Reshaping a nanobody against a WYL domain

The surface this nanobody covers is a patch of strands and neighbouring loops on a WYL domain-containing protein from Streptosporangiaceae. It mixes acidic and hydrophobic side chains with small residues that leave the backbone exposed. Every structure and binding effect here comes from computation rather than measurement.

Target sequence: MPIRTAIAERHRLEFSYKGLPRTVTPWALGITKDGVWRVRAAQVGGFSSSGRAGDDLPKLFDVAGMSGLVLLPEHFEVPLQYRQDDSAFVRLDIQL

Starting nanobody: QVQLQESGGGLVEAGGSLRLSCLGSGLTFGNDIIGWFRQAPGKEREFVASINTRIGRTNYADSVKGRFTISRDNAKNTVYLQMSSLKPEDTAVYYCAGRDYRNNEVWGQGTQVTVSS

Structure prediction before any mutation:
Amino acid sequence: MPIRTAIAERHRLEFSYKGLPRTVTPWALGITKDGVWRVRAAQVGGFSSSGRAGDDLPKLFDVAGMSGLVLLPEHFEVPLQYRQDDSAFVRLDIQL
Amino acid sequence: QVQLQESGGGLVEAGGSLRLSCLGSGLTFGNDIIGWFRQAPGKEREFVASINTRIGRTNYADSVKGRFTISRDNAKNTVYLQMSSLKPEDTAVYYCAGRDYRNNEVWGQGTQVTVSS
């Protein structure tokens, strides 16, 4: 499972989402209150439909909307502002 | 600083081929995605293709799959878009884009591709 591995070993993850390529640093995987699997991740490369990613705030990605998942060889550092137990999740599978 | 410059646009007949180039300068493309976008008159800019310059992973819009191929030549710091089986609908200004070290989008000035019927 590339998403779990990327979080556990702190790898960058690449995938297509809403028709655009994304490179992210994934922070957490789990189920949100609507019962949907999501990944909290900061986008560090590629493009987004909303335009520029200027502030590095992490976003929730719908796991079902990701295609072509690739675990990248680069590692990342746990961000200094990272906090465990993201309240968006009612059930966490894995987090940093 | 990353700077991107497109070249290779021009007039070509339907069914023909054309190769666009995106020359990067100032930085190596060590860890980021370079993409091609296009904008036709009166339409929103749309994604065409991308390549991860480090690992070679590619992505294509459905409208160009099987006709366009993106590639990279690391020695020349250049990304190519090989366009084949061109249609009048492919007429647009083509832009290459990427991100700088601060994660800001960087865009080239664009190159015109015109496909005559």
């Amino acid at each position: 499972m590339p998403i779990r591995t990327a979080i556990a070993e702190r790898h960058r993850l690449e995938f297509s989402y809403k028709g655009l390529p994304r490179t992210v640093t994934p922070w957490a995987l789990g189920i949100t209150k609507d019962g949907v699997w999501r990944v909290r991740a900061a986008q560090v490369g590629g493009f987004s439909s909303s335009g520029r990613a200027g502030d590095d705030l992490p976003k929730l990605f719908d796991v079902a909307g990701m295609s072509g998942l690739v675990l990248l060889p680069e590692h990342f550092e746990v961000p200094l502002q990272y906090r465990q137990d993201d309240s968006a999740f009612v059930r966490l599978d894995i987090q940093l | 600083q990353v700077q991107l410059q497109e070249s290779g646009g021009g007039l070509v007949e339907a069914g023909g081929s054309l190769r666009l180039s995106c020359l990067g300068s100032g930085l190596t493309f060590g860890n980021d995605i370079i993409g091609w976008f296009r904008q036709a008159p009166g339409k929103e800019r749309e994604f065409v293709a991308s390549i991860n310059t480090r690992i070679g992973r590619t992505n294509y819009a459905d409208s160009v799959k099987g006709r366009f191929t993106i590639s990279r030549d690391n020695a020349k710091n250049t990304v190519y878009l090989q366009m084949s089986s061109l249609k009048p609908e492919d007429t647009a200004v083509y832009y290459c884009a990427g991100r700088d070290y601060r994660n800001n989008e960087v865009w080239g000035q664009g190159t015109q591709v015109t496909v005559s019927s």

Numbering is sequential along each chain, not by an antibody scheme. All substitutions are in the binder. Each variant is compared with the parent, the best design so far, and its substitutions are kept only if it does better.

Are isoleucine 33 to asparagine and isoleucine 55 to phenylalanine tolerated without loss of affinity? In CDR1, Ile33 packs against target Glu14, Pro21 and Gly46; in CDR2, Ile55 grazes target Val70, Leu72 and Pro73.

Result: No, predicted affinity falls. Asn33 hydrogen-bonds to target Glu14 and touches Pro21 and Phe47, while Phe55 rests on target Val70 and Leu72. Binder Arg57 loses its packing on Glu14 and Val70. The new contacts may not repay what is lost, though either substitution could be responsible.

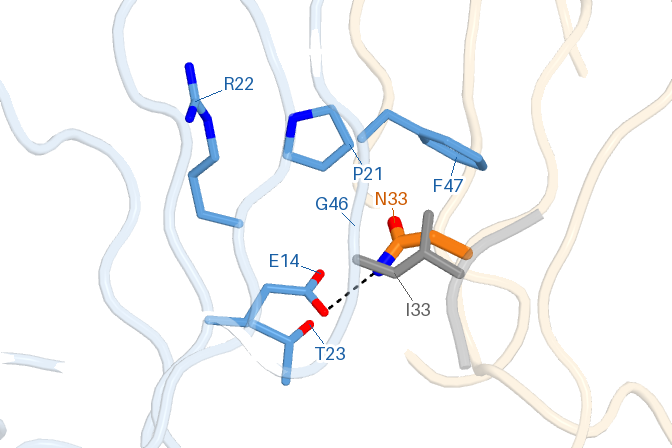
Isoleucine 33 to asparagine near target Glu14, Pro21 and Phe47, with the old side chain gray, the new one orange and target residues blue. Only one of the repeated predictions is pictured each time, with dashes for its possible hydrogen bonds; the text counts only contacts that most of the models share.

Is the variant with isoleucine 33 to valine and asparagine 59 to serine a stronger binder than the parent? Ile33 spans target Glu14, Pro21 and Gly46, and Asn59 in CDR2 hydrogen-bonds to target Ser16.

Result: No, it is predicted to be weaker. Ser59 keeps the hydrogen bond, but Val33 no longer packs on target Glu14, making its shorter reach the likelier cause.

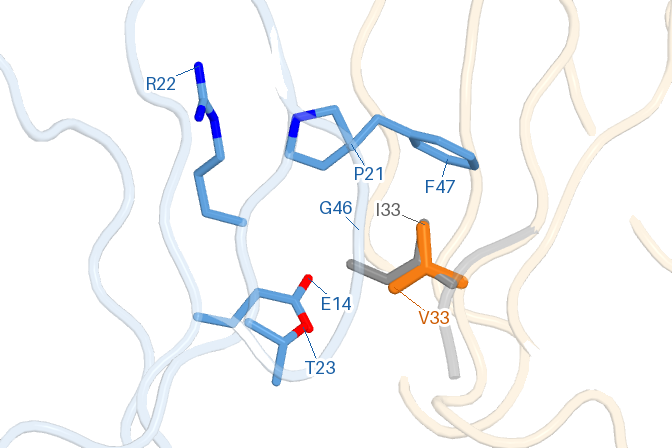
Isoleucine 33 to valine near target Glu14, Pro21 and Gly46.

Would alanine 97 to leucine with glycine 98 to serine outcompete the parent? In CDR3, Ala97 packs against target Phe47, which Gly98 just brushes.

Result: No, it is expected to lose by a wide margin. Leu97 still meets target Phe47, Ser98 has no steady partner, and binder Arg57 loses its packing on target Glu14. Crowding around the ring is possible, but the contacts hardly explain so large a drop.

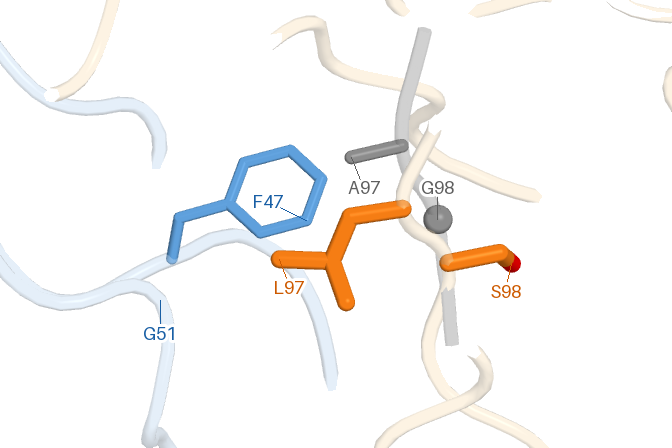
Alanine 97 to leucine and glycine 98 to serine near target Phe47 and Gly51.

How would arginine 54 to leucine change engagement with the target? Arg54, in CDR2, lies against target Glu74 and forms a salt bridge with it.

Result: Modelled engagement strengthens, and this variant becomes the parent. Leu54 packs on both Pro73 and Glu74 of the target. Exposed salt bridges often contribute little because water competes for the charges, so covering the proline is probably worth more.

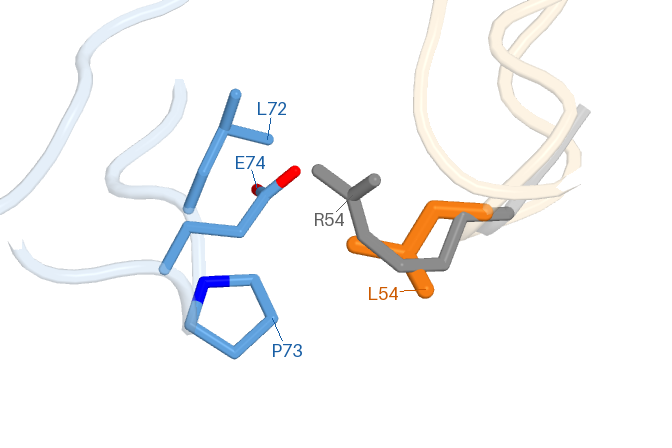
Arginine 54 to leucine near target Pro73 and Glu74.

What is the expected outcome of glycine 98 to valine with glutamate 105 to glutamine? Both CDR3 residues skim target Phe47, and Glu105 also skims Gly46 and Ser48.

Result: Binding likely improves, and both are carried forward. Gln105 packs on target Phe47 and Gly51 and hydrogen-bonds to the Ser48 backbone, while binder Arg99 gains a bond to Ser48. A neutral amide can donate a hydrogen bond where glutamate cannot, which may help. Val98 adds little contact, but could stiffen the loop.

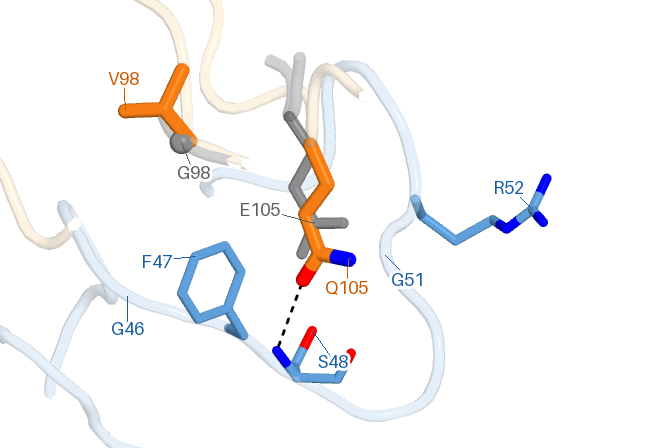
Glycine 98 to valine and glutamate 105 to glutamine near target Phe47, Ser48 and Gly51.

Are asparagine 31 to glutamine and serine 50 to leucine tolerated? Asn31 in CDR1 lightly touches target Glu74, as Ser50 in CDR2 does target Pro21.

Result: No, predicted affinity drops sharply, and the binder has no reliable placement. Leucine may be too large beside the proline, though the pair cannot be separated.

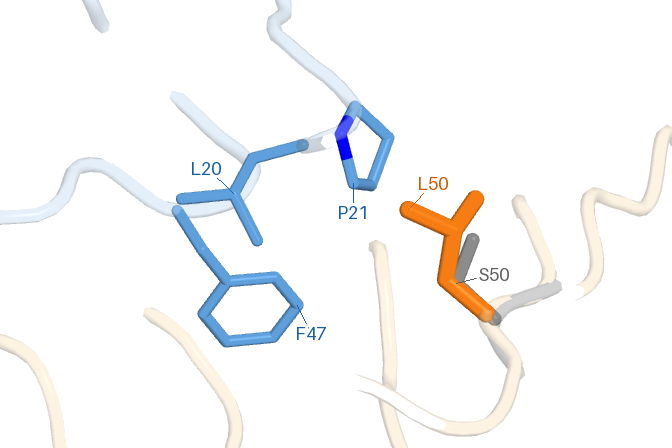
Serine 50 to leucine, overlaid on the parent's pose, near target Leu20, Pro21 and Phe47.

Is the asparagine 104 to glycine variant a stronger binder? Asn104, in CDR3, packs on target Ala53 and hydrogen-bonds to the Gly54 backbone.

Result: No, it is predicted to be about equivalent, so the parent stays. Gly104 only grazes the target, and binder Arg99 and Asn103 lose hydrogen bonds. Binder Gln105 gains a backbone bond with target Gly51, which, with some new packing, may compensate.

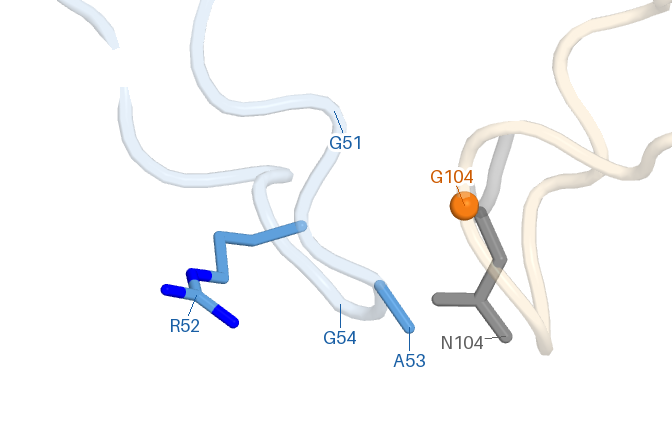
Asparagine 104 to glycine near target Gly51, Ala53 and Gly54.

Would asparagine 31 to glycine with asparagine 104 to glutamine outcompete the parent? Asn31 brushes target Glu74, and Asn104 holds target Ala53 and Gly54.

Result: Yes, it is expected to, and it becomes the parent. Gly31 still only brushes Glu74, Gln104 has no lasting contact, and binder Arg99 now packs on target Gln43. The contacts explain little; a change in loop shape is one possibility.

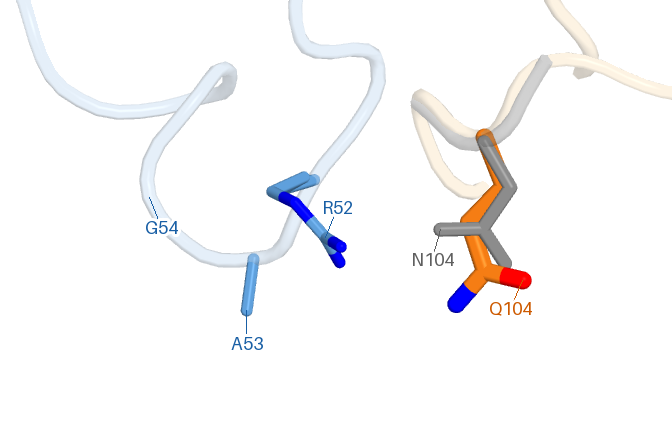
Asparagine 104 to glutamine near target Arg52, Ala53 and Gly54.

How would glycine 31 to leucine with isoleucine 33 to serine change engagement? Gly31 sits at the rim by target Glu74, and Ile33 lies on target Glu14, Pro21 and Gly46.

Result: Modelled engagement weakens greatly. Leu31 finds no steady partner, and Ser33 scarcely reaches the target. Binder Phe37, Leu54 and Arg57 also lose packing, suggesting that the fit loosens broadly.

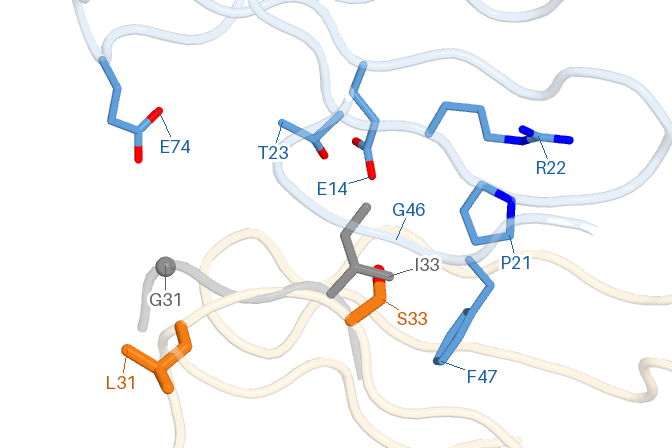
Glycine 31 to leucine and isoleucine 33 to serine near target Glu14, Pro21, Gly46 and Glu74.

What is expected of glycine 31 to alanine with isoleucine 33 to threonine? Again, Gly31 grazes target Glu74 while Ile33 bridges target Glu14, Pro21 and Gly46.

Result: Binding is likely impaired. Ala31 remains peripheral, and Thr33, like valine, keeps target Pro21 and Gly46 but misses Glu14. Isoleucine's branching without its length seems insufficient.

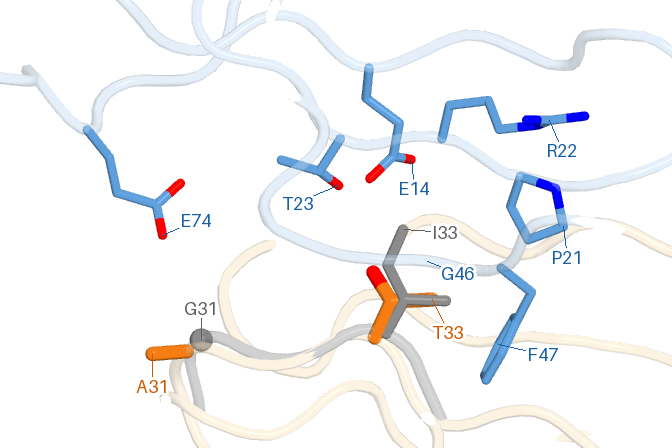
Glycine 31 to alanine and isoleucine 33 to threonine near target Glu14, Pro21 and Glu74.

Are valine 98 to leucine and arginine 99 to valine tolerated? Val98 skims target Phe47. Arg99, in CDR3, packs on target Gln43 and Gly45 and hydrogen-bonds to Ser48 and the Gly46 backbone.

Result: No, predicted affinity falls steeply, and no dependable pose emerges. Valine has neither arginine's reach nor its hydrogen-bond donors, a plausible cause, though Leu98 may contribute.

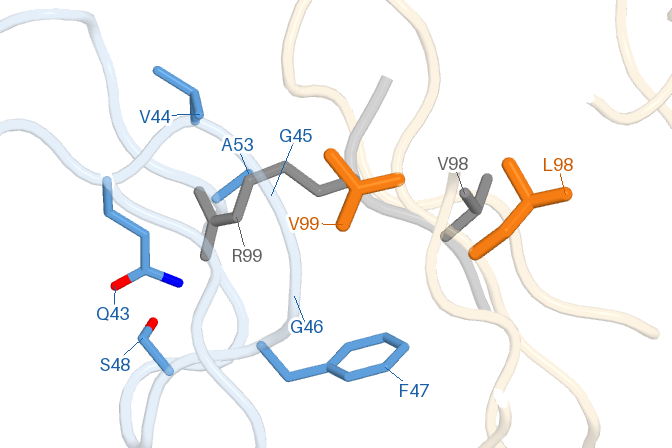
Valine 98 to leucine and arginine 99 to valine near target Gln43, Gly46, Phe47 and Ser48.

Is the variant with valine 98 to glycine and glutamine 105 to glutamate a stronger binder? Val98 brushes target Phe47, while Gln105 packs on target Phe47 and Gly51 and bonds to the Ser48 backbone.

Result: No, this return to the starting residues is predicted to be weaker. Glu105 packs on target Phe47 and Arg52, but both it and binder Arg99 lack the bond to Ser48. This supports a role for those bonds, without separating the two positions.

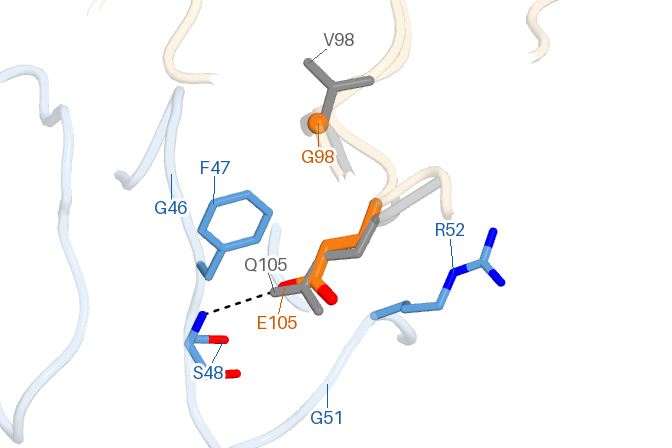
Valine 98 to glycine and glutamine 105 to glutamate near target Phe47, Ser48 and Arg52.

Would glycine 35 to leucine with glutamine 105 to serine outcompete the parent? Gly35, in CDR1, just touches target Phe47, and Gln105 engages target Phe47, Ser48 and Gly51.

Result: No, it is expected to lose heavily, with no convincing bound arrangement. Leucine may take space the target's ring needs, and serine may be too short to replace glutamine.

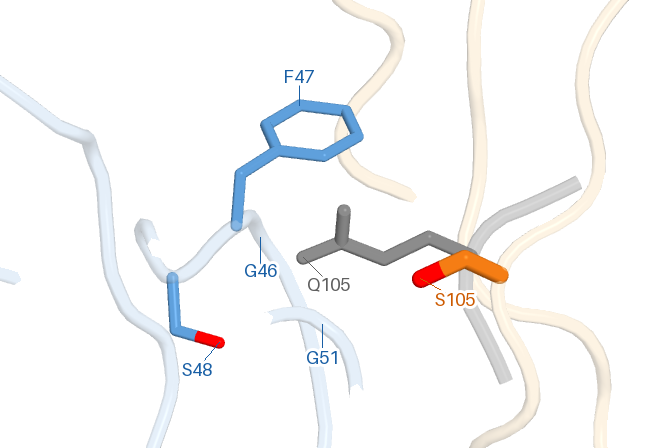
Glutamine 105 to serine, overlaid on the parent's pose, near target Phe47, Ser48 and Gly51.

How would arginine 57 to tyrosine with arginine 99 to asparagine change engagement? Arg57, in CDR2, forms a salt bridge with target Glu14, packs on Gly68 and Val70, and bonds to the Gly68 backbone. Arg99 contacts target Gln43, Gly45, Gly46 and Ser48.

Result: Modelled engagement weakens greatly. Tyr57 keeps everything but the salt bridge. Asn99 keeps the bond to target Gly46 and touches Ala53, but loses the rest, and binder Gln105 releases target Ser48. Either lost arginine could account for the drop.

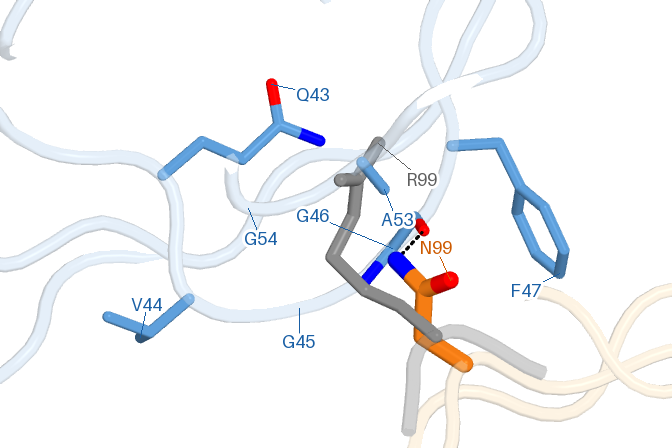
Arginine 99 to asparagine near target Gln43, Gly45, Gly46 and Ala53.

What is expected of isoleucine 34 to tryptophan with leucine 54 to isoleucine? Ile34, in CDR1, grazes target Phe47, and Leu54 covers target Pro73 and Glu74.

Result: Binding is likely impaired. Trp34 adds no real contact, and Ile54 keeps target Glu74 but loses Pro73. Leucine's shape may suit the proline better, or tryptophan's bulk may disturb the binder.

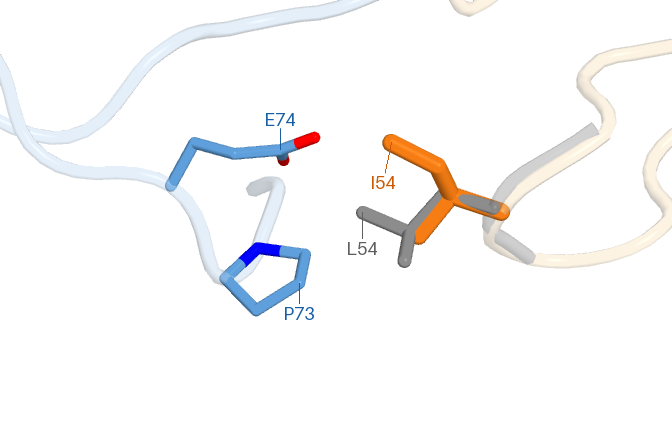
Leucine 54 to isoleucine near target Pro73 and Glu74.

Is arginine 99 to phenylalanine tolerated? Arg99 lies along target Gln43 and Gly45, bonding to Gly46 and Ser48.

Result: No, predicted affinity suffers badly. Phe99 packs on target Gly46 and Phe47 but makes no hydrogen bonds, and binder Gln105 loses its bond to target Ser48. This lone substitution shows that the position matters, apparently needing polar groups as well as size.

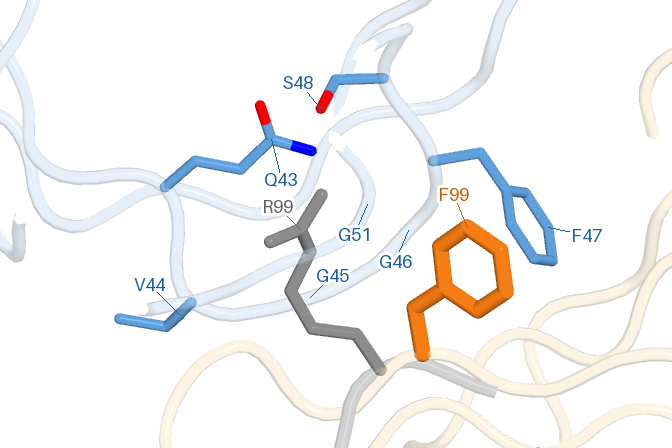
Arginine 99 to phenylalanine near target Gly46, Phe47 and Ser48.

Is the isoleucine 55 to tryptophan variant a stronger binder? In this parent, Ile55 packs against target Leu72.

Result: No, it is predicted to be weaker. Trp55 moves onto target Pro73 and Glu74, hydrogen-bonding to the latter, while binder Leu54 loses both. The large ring seems to displace a useful neighbour.

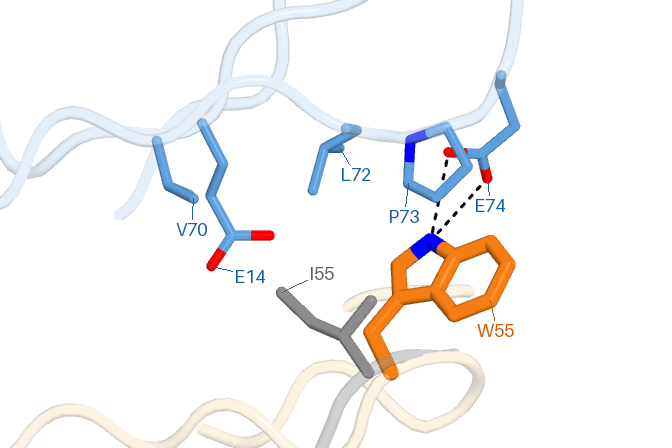
Isoleucine 55 to tryptophan near target Leu72, Pro73 and Glu74.

Would serine 50 to aspartate outcompete the parent? Ser50 makes only glancing contact with target Pro21.

Result: No, it is expected to fall far behind, with no trustworthy pose. The site probably has little room for anything beyond serine, and burying a charge beside proline would add to the cost.

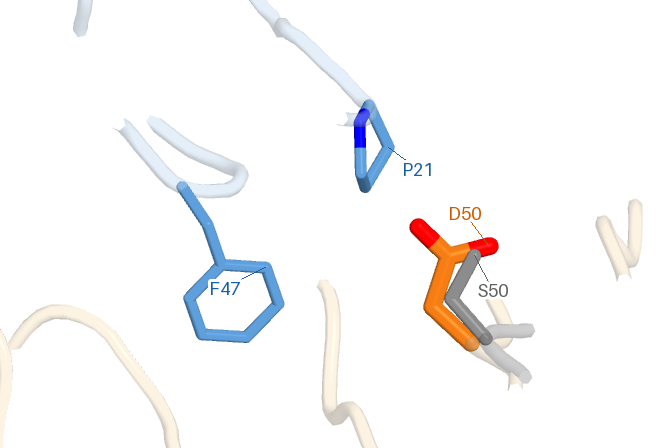
Serine 50 to aspartate near target Pro21 and Phe47.

How would isoleucine 33 to tyrosine with serine 50 to methionine change engagement? Both residues face target Pro21, and Ile33 also meets Glu14 and Gly46.

Result: Modelled engagement weakens greatly, and the binder's position becomes uncertain. Two larger side chains probably overfill the space around the proline, though neither can be blamed alone.

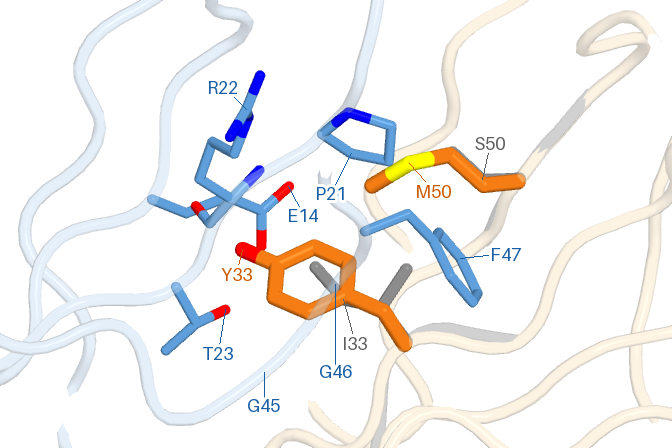
Isoleucine 33 to tyrosine and serine 50 to methionine, overlaid on the parent's pose, near target Glu14, Pro21 and Gly46.

The best design carries asparagine 31 to glycine, arginine 54 to leucine, glycine 98 to valine, asparagine 104 to glutamine and glutamate 105 to glutamine. It is predicted to bind far better than the start, with a confidently modelled interface.

Final nanobody: QVQLQESGGGLVEAGGSLRLSCLGSGLTFGGDIIGWFRQAPGKEREFVASINTLIGRTNYADSVKGRFTISRDNAKNTVYLQMSSLKPEDTAVYYCAVRDYRNQQVWGQGTQVTVSS

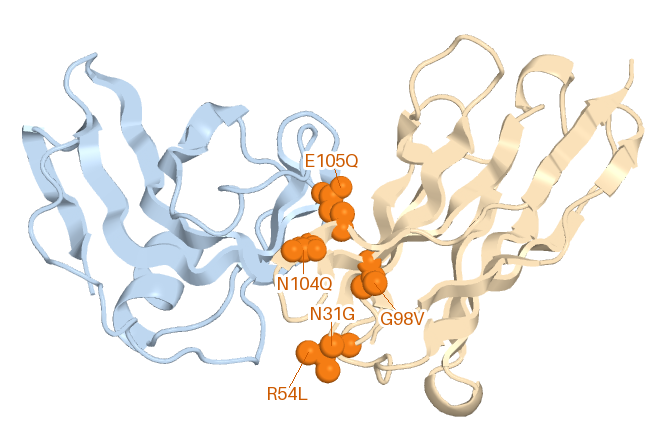
The final complex, with the target pale blue, the binder pale orange and the side chains that differ from the start as orange spheres.

The predictions favor a snug hydrophobic centre, with binder Ile33, Phe37, Phe47 and Ala97 against target Leu20, Pro21 and Phe47. Every variant replacing Ile33 fares worse, although each carries a second substitution. At the edge, they favor medium aliphatic side chains: binder Leu54 on target Pro73 and Glu74, and Ile55 on Leu72.

The favored polar contacts come from long hydrogen-bond donors, binder Arg99 and Gln105, along the target loop from Gly46 to Ser48. The best design also keeps binder Arg57 and Asn52 on target Glu14, Asn59 on Ser16 and Asn103 on the Gln43 backbone. The predictions argue against replacing Arg99, aromatic rings at binder position 55, and bulk or negative charge at 50. Less certainly, they disfavor enlarging positions 35 and 97, where a light touch may mean there is no room to spare.